Shaping a minibinder against an RNA-binding protein from Methanomicrobiaceae

The target is an RNA-binding protein from Methanomicrobiaceae, or possibly one domain of it: MYNIYRLLINSNFVFQEGHLLKLAGQIRSVVGKHLVIVNCDSAQLPRLYADVVDSHQKPVGKLVEVFGNIKNPCAAVYCKDTGNCAINEKLYTK

The starting minibinder is: SETMLERVLRGKRIEIYEFKGYIFPIGFFSDGSILVLVMDLNGNELWFAREPQSKYDDADSIEDFLRKKYEAFIASQ

In silico complex, binder last:
């Protein structure tokens, strides 16, 4: 089981509006209406199944895969609608 | 820092396959996920995926599962 307290020490954490948000990554590509791929920090991979929000805590989707080259990992986020997602936008897990 | 192989080896169940000249360690975890790693024969870690265990369970065969992972790995190069 991953230790949640160790995640709180990591510089990838953001506290906003009484909520702790962890950086999942920056949007690398938007694939159709339902899928967003983010670049991830290989040292702090996001949790599978996590709820994903934008920098304003607006819901984006659910993290459904973490994958890729060891040096340049990615995560896939399944969304209801990718219409407001833009390349390089930062996404966070709750 | 922990390697991907070390993460695979923390699985509750582990399978290791050789396929198309690469090694595919697979870890199975209590949260219902798997971690698939691709290594070369020299032990370099090249590619990985963490995904729902259903991707493994629903595959037509272990060969079909490995072929799909191999194709994803090759496409990423």
């Amino acid at each position: 089981m991953y230790n949640i307290y160790r995640l709180l020490i990591n510089s990838n954490f953001v506290f906003q509006e009484g909520h702790l948000l962890k950086l999942a990554g920056q949007i690398r590509s938007v694939v159709g209406k339902h899928l967003v791929i983010v670049n991830c920090d290989s040292a702090q991979l996001p949790r599978l199944y996590a709820d994903v929000v934008d920098s304003h805590q607006k819901p984006v989707g659910k993290l459904v895969e973490v994958f890729g080259n060891i040096k340049n990992p990615c995560a896939a986020v399944y969304c209801k609608d990718t219409g407001n997602c833009a390349i390089n936008e930062k996404l966070y897990t709750k | 820092s922990e390697t991907m192989l070390e993460r695979v080896l923390r699985g509750k169940r582990i399978e290791i396959y050789e396929f198309k000249g690469y090694i595919f360690p697979i870890g199975f975890f209590s949260d219902g996920s798997i971690l698939v790693l691709v290594m070369d024969l020299n032990g370099n870690e090249l590619w990985f995926a963490r995904e729902p265990q259903s991707k493994y369970d629903d595959a037509d065969s272990i060969e079909d599962f490995l072929r799909k992972k191999y194709e994803a790995f090759i496409a990423s190069q």

All structures and binding outcomes here come from computation, with nothing measured.

The first trial, F48M, is predicted to bind more weakly than the starting design. F48 sits in the binder's fourth strand, where it packs against target L45, V66, F67, G68, I70 and P73 and makes a main-chain hydrogen bond with G68. With methionine, the model cannot place the binder reliably. Methionine is still hydrophobic, but a flexible chain probably covers this patch less well than a broad, flat ring.

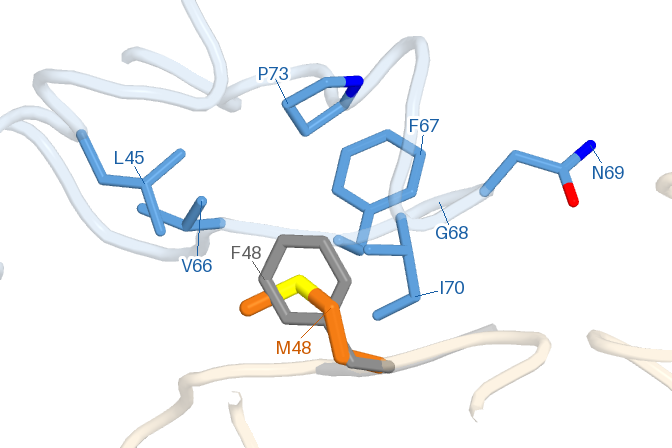
F48M beside target L45, V66 to I70 and P73, with the old side chain in gray, the new one in orange and target residues in blue. The close-ups each come from a single predicted structure, whose polar contacts are dashed; the discussion ignores those that don't recur across predictions.

F48K, at the same position, is predicted to bind much more weakly. Again no dependable pose emerges. Lysine gives up the ring and brings a charge to a largely nonpolar surface, where shedding its water would presumably be costly. F48 stays.

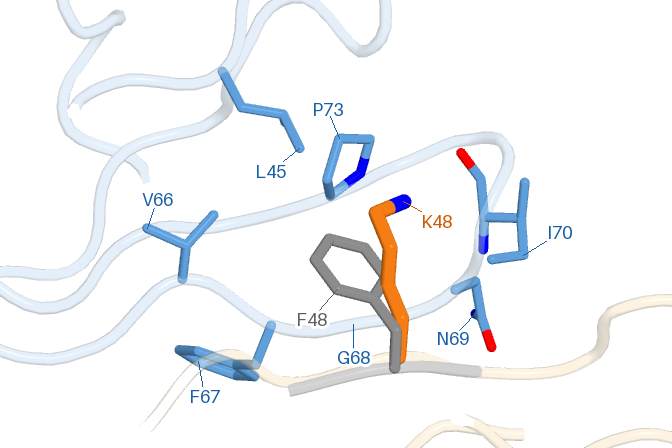
F48K laid onto the earlier design's pose, with target L45, V66 to I70 and P73.

With D31V, the design is less likely to bind, by the model. Binder D31 lies in a loop and only grazes target Y49, yet the valine variant has no well-defined binding position. So slight a contact does not explain the loss. Aspartate often supports tight turns that suit valine poorly, so the loop's shape may be involved.

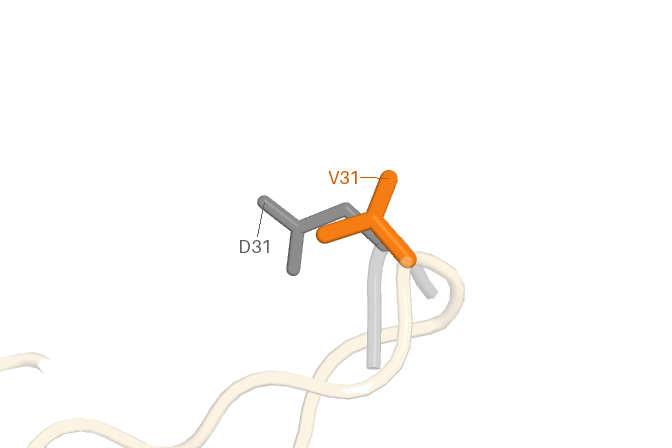
D31V, with no target residue near enough to be drawn.

R7Q is predicted to be neutral. R7, in the binder's first helix, brushes target L45, and the glutamine makes no lasting contact with the target. That marginal touch seems dispensable, and the starting design remains the best so far.

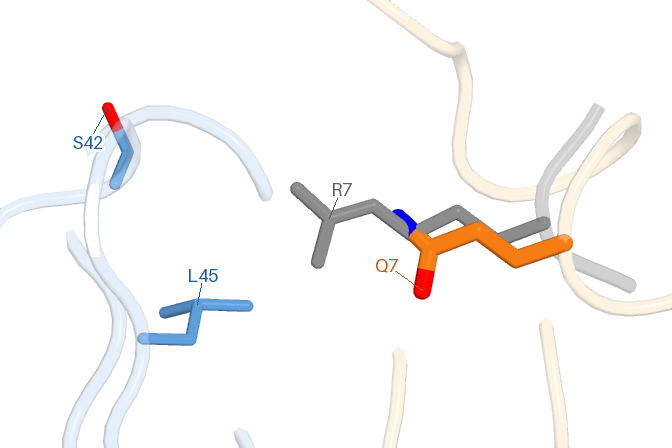
R7Q with target S42 and L45.

The next trial, E51I, is predicted to bind more tightly. E51, in the binder's fourth strand, lies against target E65, putting two negative charges close together. Isoleucine keeps the packing and removes the charge, so relief of repulsion is a likely contributor. A glutamate also has a nonpolar stem that a hydrophobic neighbor can rest on. E51I is carried forward.

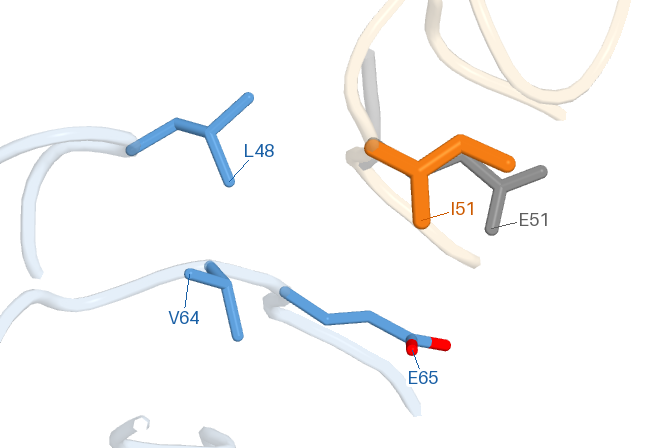
E51I with target L48, V64 and E65.

P52D, one residue along, is predicted to be beneficial. In the best design so far, the binder's proline makes only glancing contact with target L48, Y49 and V64. Aspartate both packs against Y49 and hydrogen-bonds to it. Tyrosine offers a polar hydroxyl as well as a ring, and a short carboxylate is a natural partner, which plausibly accounts for the gain. P52D joins E51I.

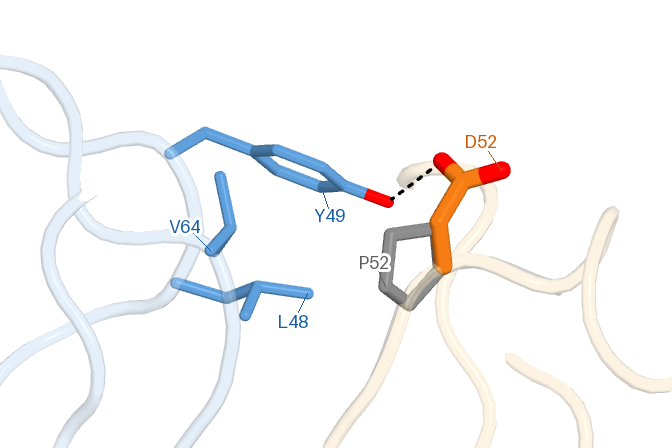
P52D with target L48, Y49 and V64.

S1P leaves predicted binding essentially unchanged. Neither serine nor proline at the binder's N-terminus stays in contact with the target, so there is little to gain or lose. The edit is not kept.

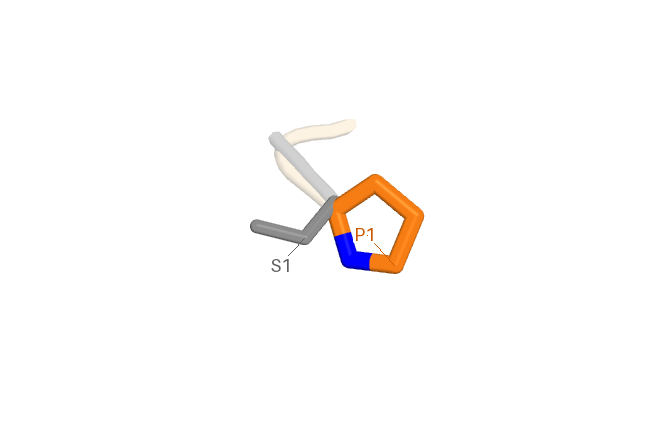
S1P, with no target residue within drawing range.

F48I makes the design far less likely to bind, by the model. The binder's phenylalanine spans the target patch from L45 to P73, and with isoleucine the model finds no convincing arrangement of the complex. Isoleucine is hydrophobic and well suited to strands, but it is shorter and branches near the backbone. Taken with methionine and lysine, this suggests that the ring's size and shape matter.

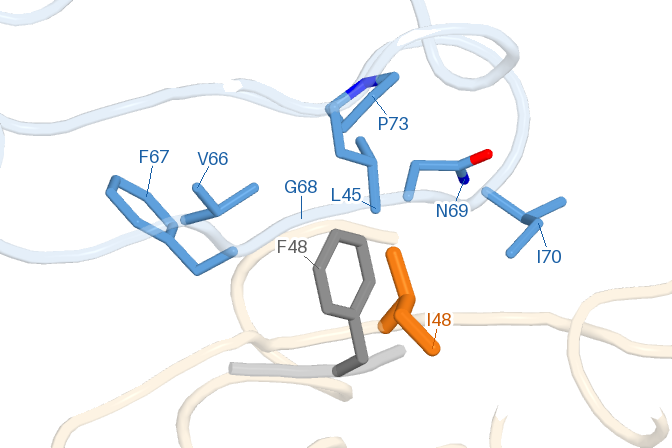
F48I with target L45, V66 to I70 and P73.

S76M is predicted to bind much more tightly. S76, in the binder's third helix, hydrogen-bonds to target N69, both through a backbone bond and through a further polar contact. Methionine retains the backbone bond, gives up the other, and packs onto target F67 and G68. Binder W47 also gains packing against N69. A long nonpolar side chain can reach a surface that serine leaves uncovered, and that burial appears to outweigh the lost hydrogen bond. The best design so far now carries E51I, P52D and S76M.

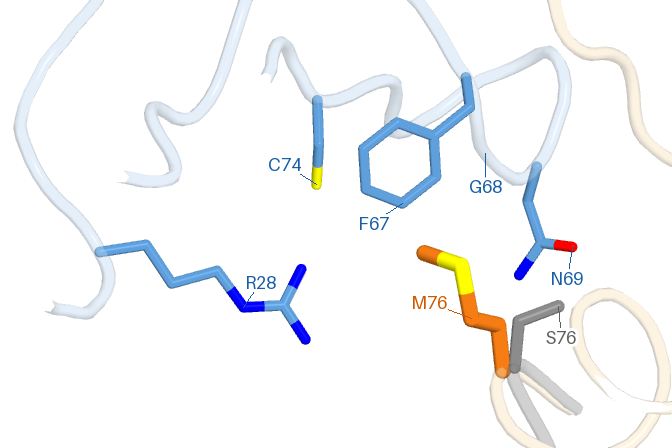
S76M with target R28, F67, G68, N69 and C74.

For D31F, the prediction is weaker binding. Phenylalanine in this binder loop skims target Y49 just as aspartate does, while nearby binder S33 loses its packing on that tyrosine. The added bulk buys no new contact. As with valine, a hydrophobic replacement may disturb the way the loop meets Y49, and D31 is retained.

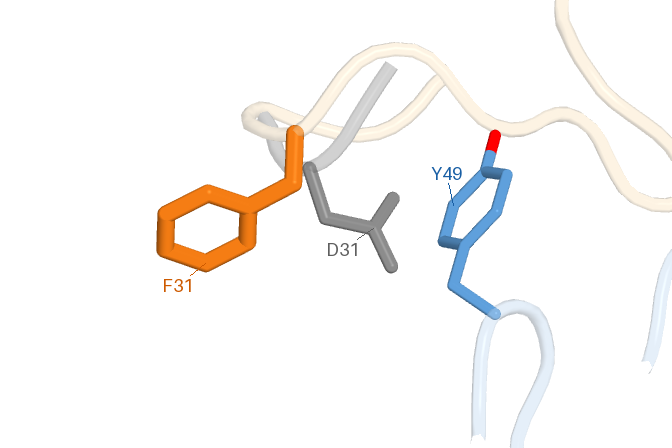
D31F with target Y49.

S33N is predicted to be strongly deleterious. Serine, in the binder's third strand, packs against target Y49, whereas asparagine contacts target L48 instead. The larger amide may not fit beside the tyrosine, and leucine offers it no side-chain hydrogen bond in return. The serine stays.

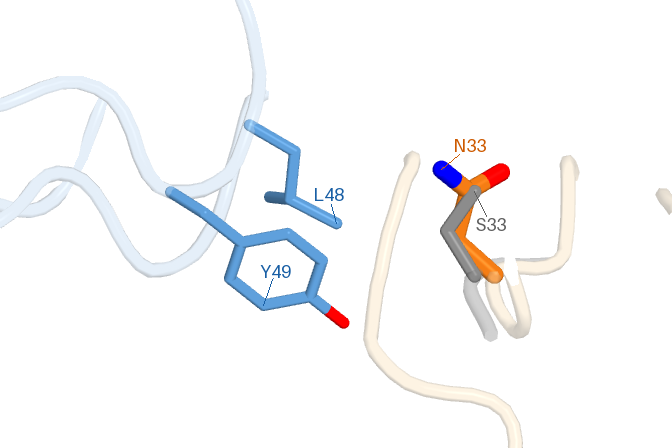
S33N with target L48 and Y49.

With I51Q, binding is predicted to be much weaker. The binder's glutamine still packs against target E65 and even adds a hydrogen bond to it, so the contacts alone do not explain the drop. An exposed hydrogen bond competes with water and may be worth little. Since glutamine is uncharged, the benefit of isoleucine probably involves its nonpolar character as well as the removal of charge.

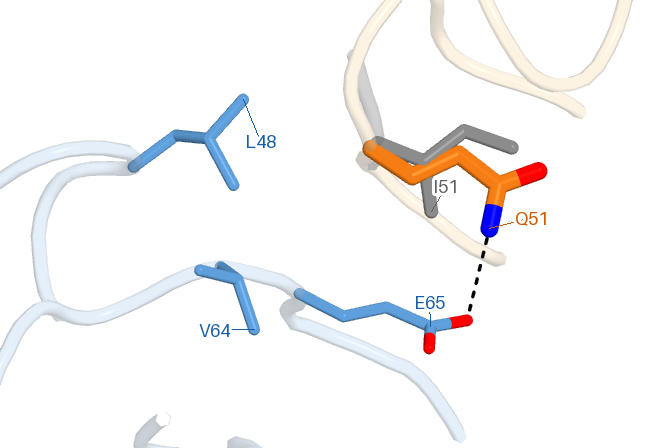
I51Q with target L48, V64 and E65.

L37Y gives a design that is much less likely to bind, by the model. Leucine and tyrosine at this spot in the binder's third strand both make only faint contact with target I70, but the variant loses the packing of binder E45 on I70. The larger ring may crowd its neighbors within the binder, though the target contacts say little about why the penalty is so large. L37 is kept.

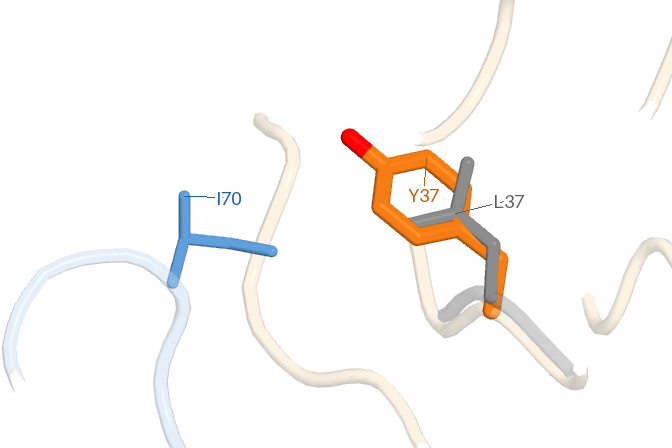
L37Y with target I70.

The predicted effect of L46D is neutral. L46, in the binder's fourth strand, makes a main-chain hydrogen bond with target I70. With aspartate that bond is no longer seen, and only light contacts with target G68, N69 and I70 remain. This end of the strand pairing seems to tolerate some loosening, but with no gain the leucine stays.

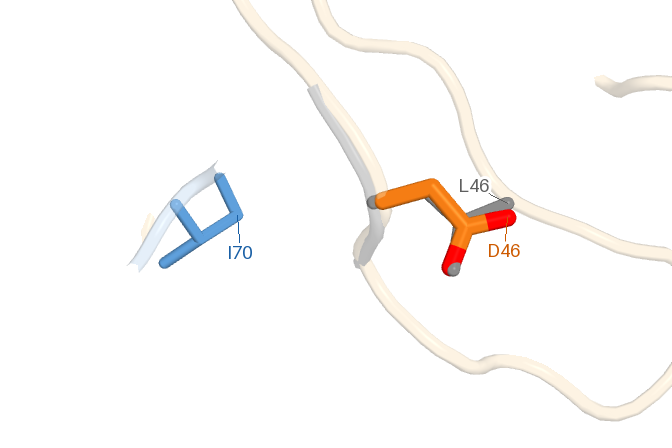
L46D with target I70.

L46Y, in turn, is predicted to bind more weakly. The binder's tyrosine preserves the main-chain bond to target I70 and adds no new contact. The bond therefore does not track the outcome, since aspartate loses it without penalty. The ring's bulk could be awkward here, but the contacts leave the cause open.

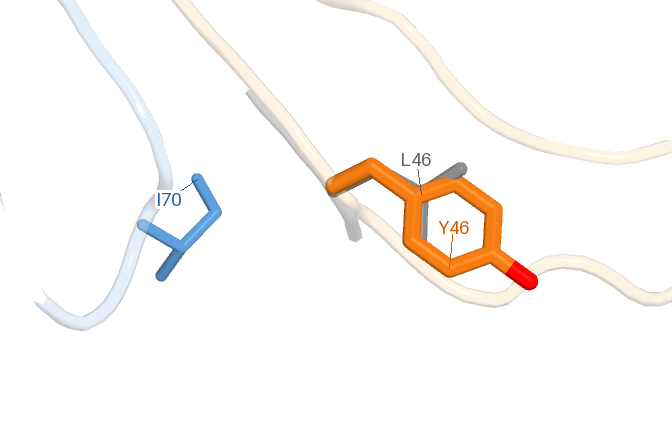
L46Y with target I70.

With I51L, the design is about as likely to bind as before, by the model. The binder's leucine packs on target E65 as isoleucine does. Both aliphatic residues serve, while glutamate and glutamine do less well, which points to a preference for nonpolar bulk with some freedom in branching. I51 remains in the best design so far.

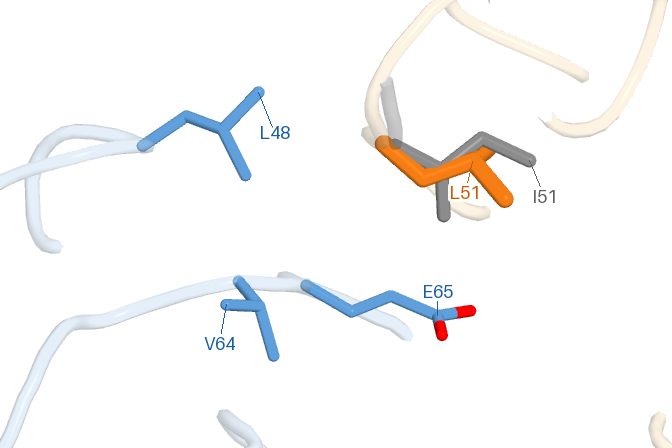
I51L with target L48, V64 and E65.

F48I, tried again now that M76 is present, is once more predicted to bind far more weakly. This time there is a pose to inspect. The binder's isoleucine keeps the main-chain bond to target G68 and packs on L45 and I70, but no longer packs on V66, F67, G68 or P73. Elsewhere, binder M4 picks up target L45 and binder R50 picks up target V66, while binder E45 loses target I70 and binder W47 loses target F67. The interface appears to shift around the smaller side chain without making up for the missing ring.

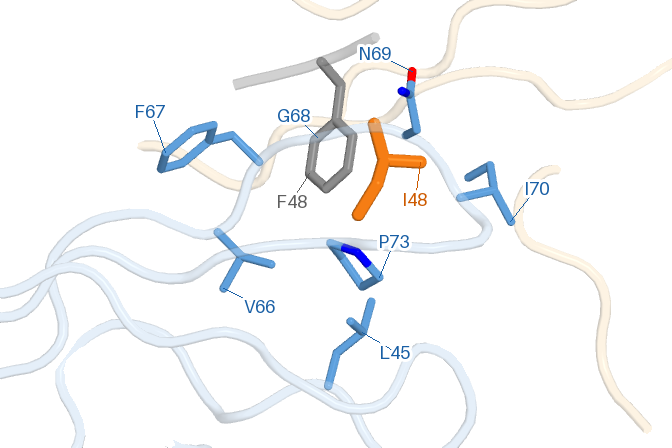
F48I in the design carrying M76, with target L45, V66 to I70 and P73.

D52T is predicted to be deleterious. The binder's threonine packs on target L48 and Y49 but lacks aspartate's hydrogen bond to Y49. Binder G32 also loses its backbone hydrogen bond to that tyrosine, and binder S33 its packing. As neither proline nor threonine makes the bond, aspartate may be what helps hold Y49 among these neighbors. D52 stays.

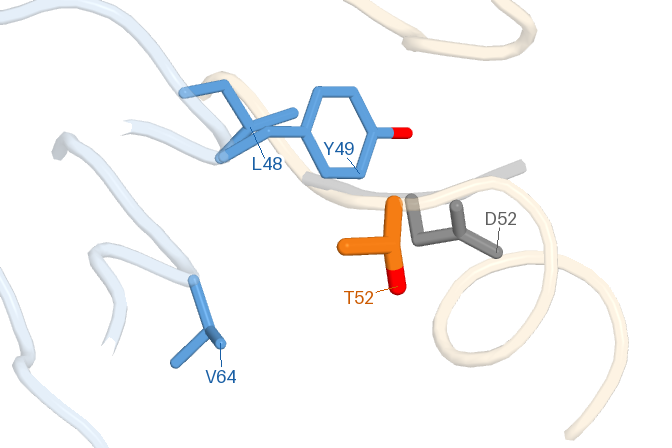
D52T with target L48, Y49 and V64.

The best design overall carries E51I, P52D and S76M. It is predicted to bind much more tightly than the starting design, with a confidently modelled interface.

Its sequence is: SETMLERVLRGKRIEIYEFKGYIFPIGFFSDGSILVLVMDLNGNELWFARIDQSKYDDADSIEDFLRKKYEAFIAMQ

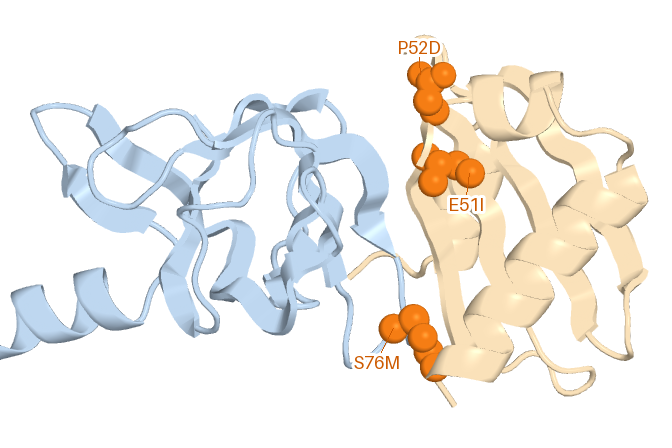
The whole final complex, with the target in pale blue, the binder in pale orange and the side chains that differ from the start as orange spheres.

Against this target, the predictions favor a binder strand that pairs with the target backbone, here through binder L46, F48 and R50 bonding to target I70, G68 and V66. At its center they favor phenylalanine at binder position 48, covering the patch around target L45, V66, F67, I70 and P73. Methionine, isoleucine and lysine are all poorer substitutes. Nearby, a long nonpolar residue such as methionine at binder position 76 joins binder W47 over target F67 and G68.

Opposite target E65, the predictions favor isoleucine or leucine at binder position 51 over a like charge or a polar amide. Target Y49 is best met by binder D52, with G32 and a small S33 alongside. They argue against hydrophobic replacements for binder D31, asparagine at 33, and tyrosine at 37 or 46, while the edits tried at binder positions 1 and 7 make little difference.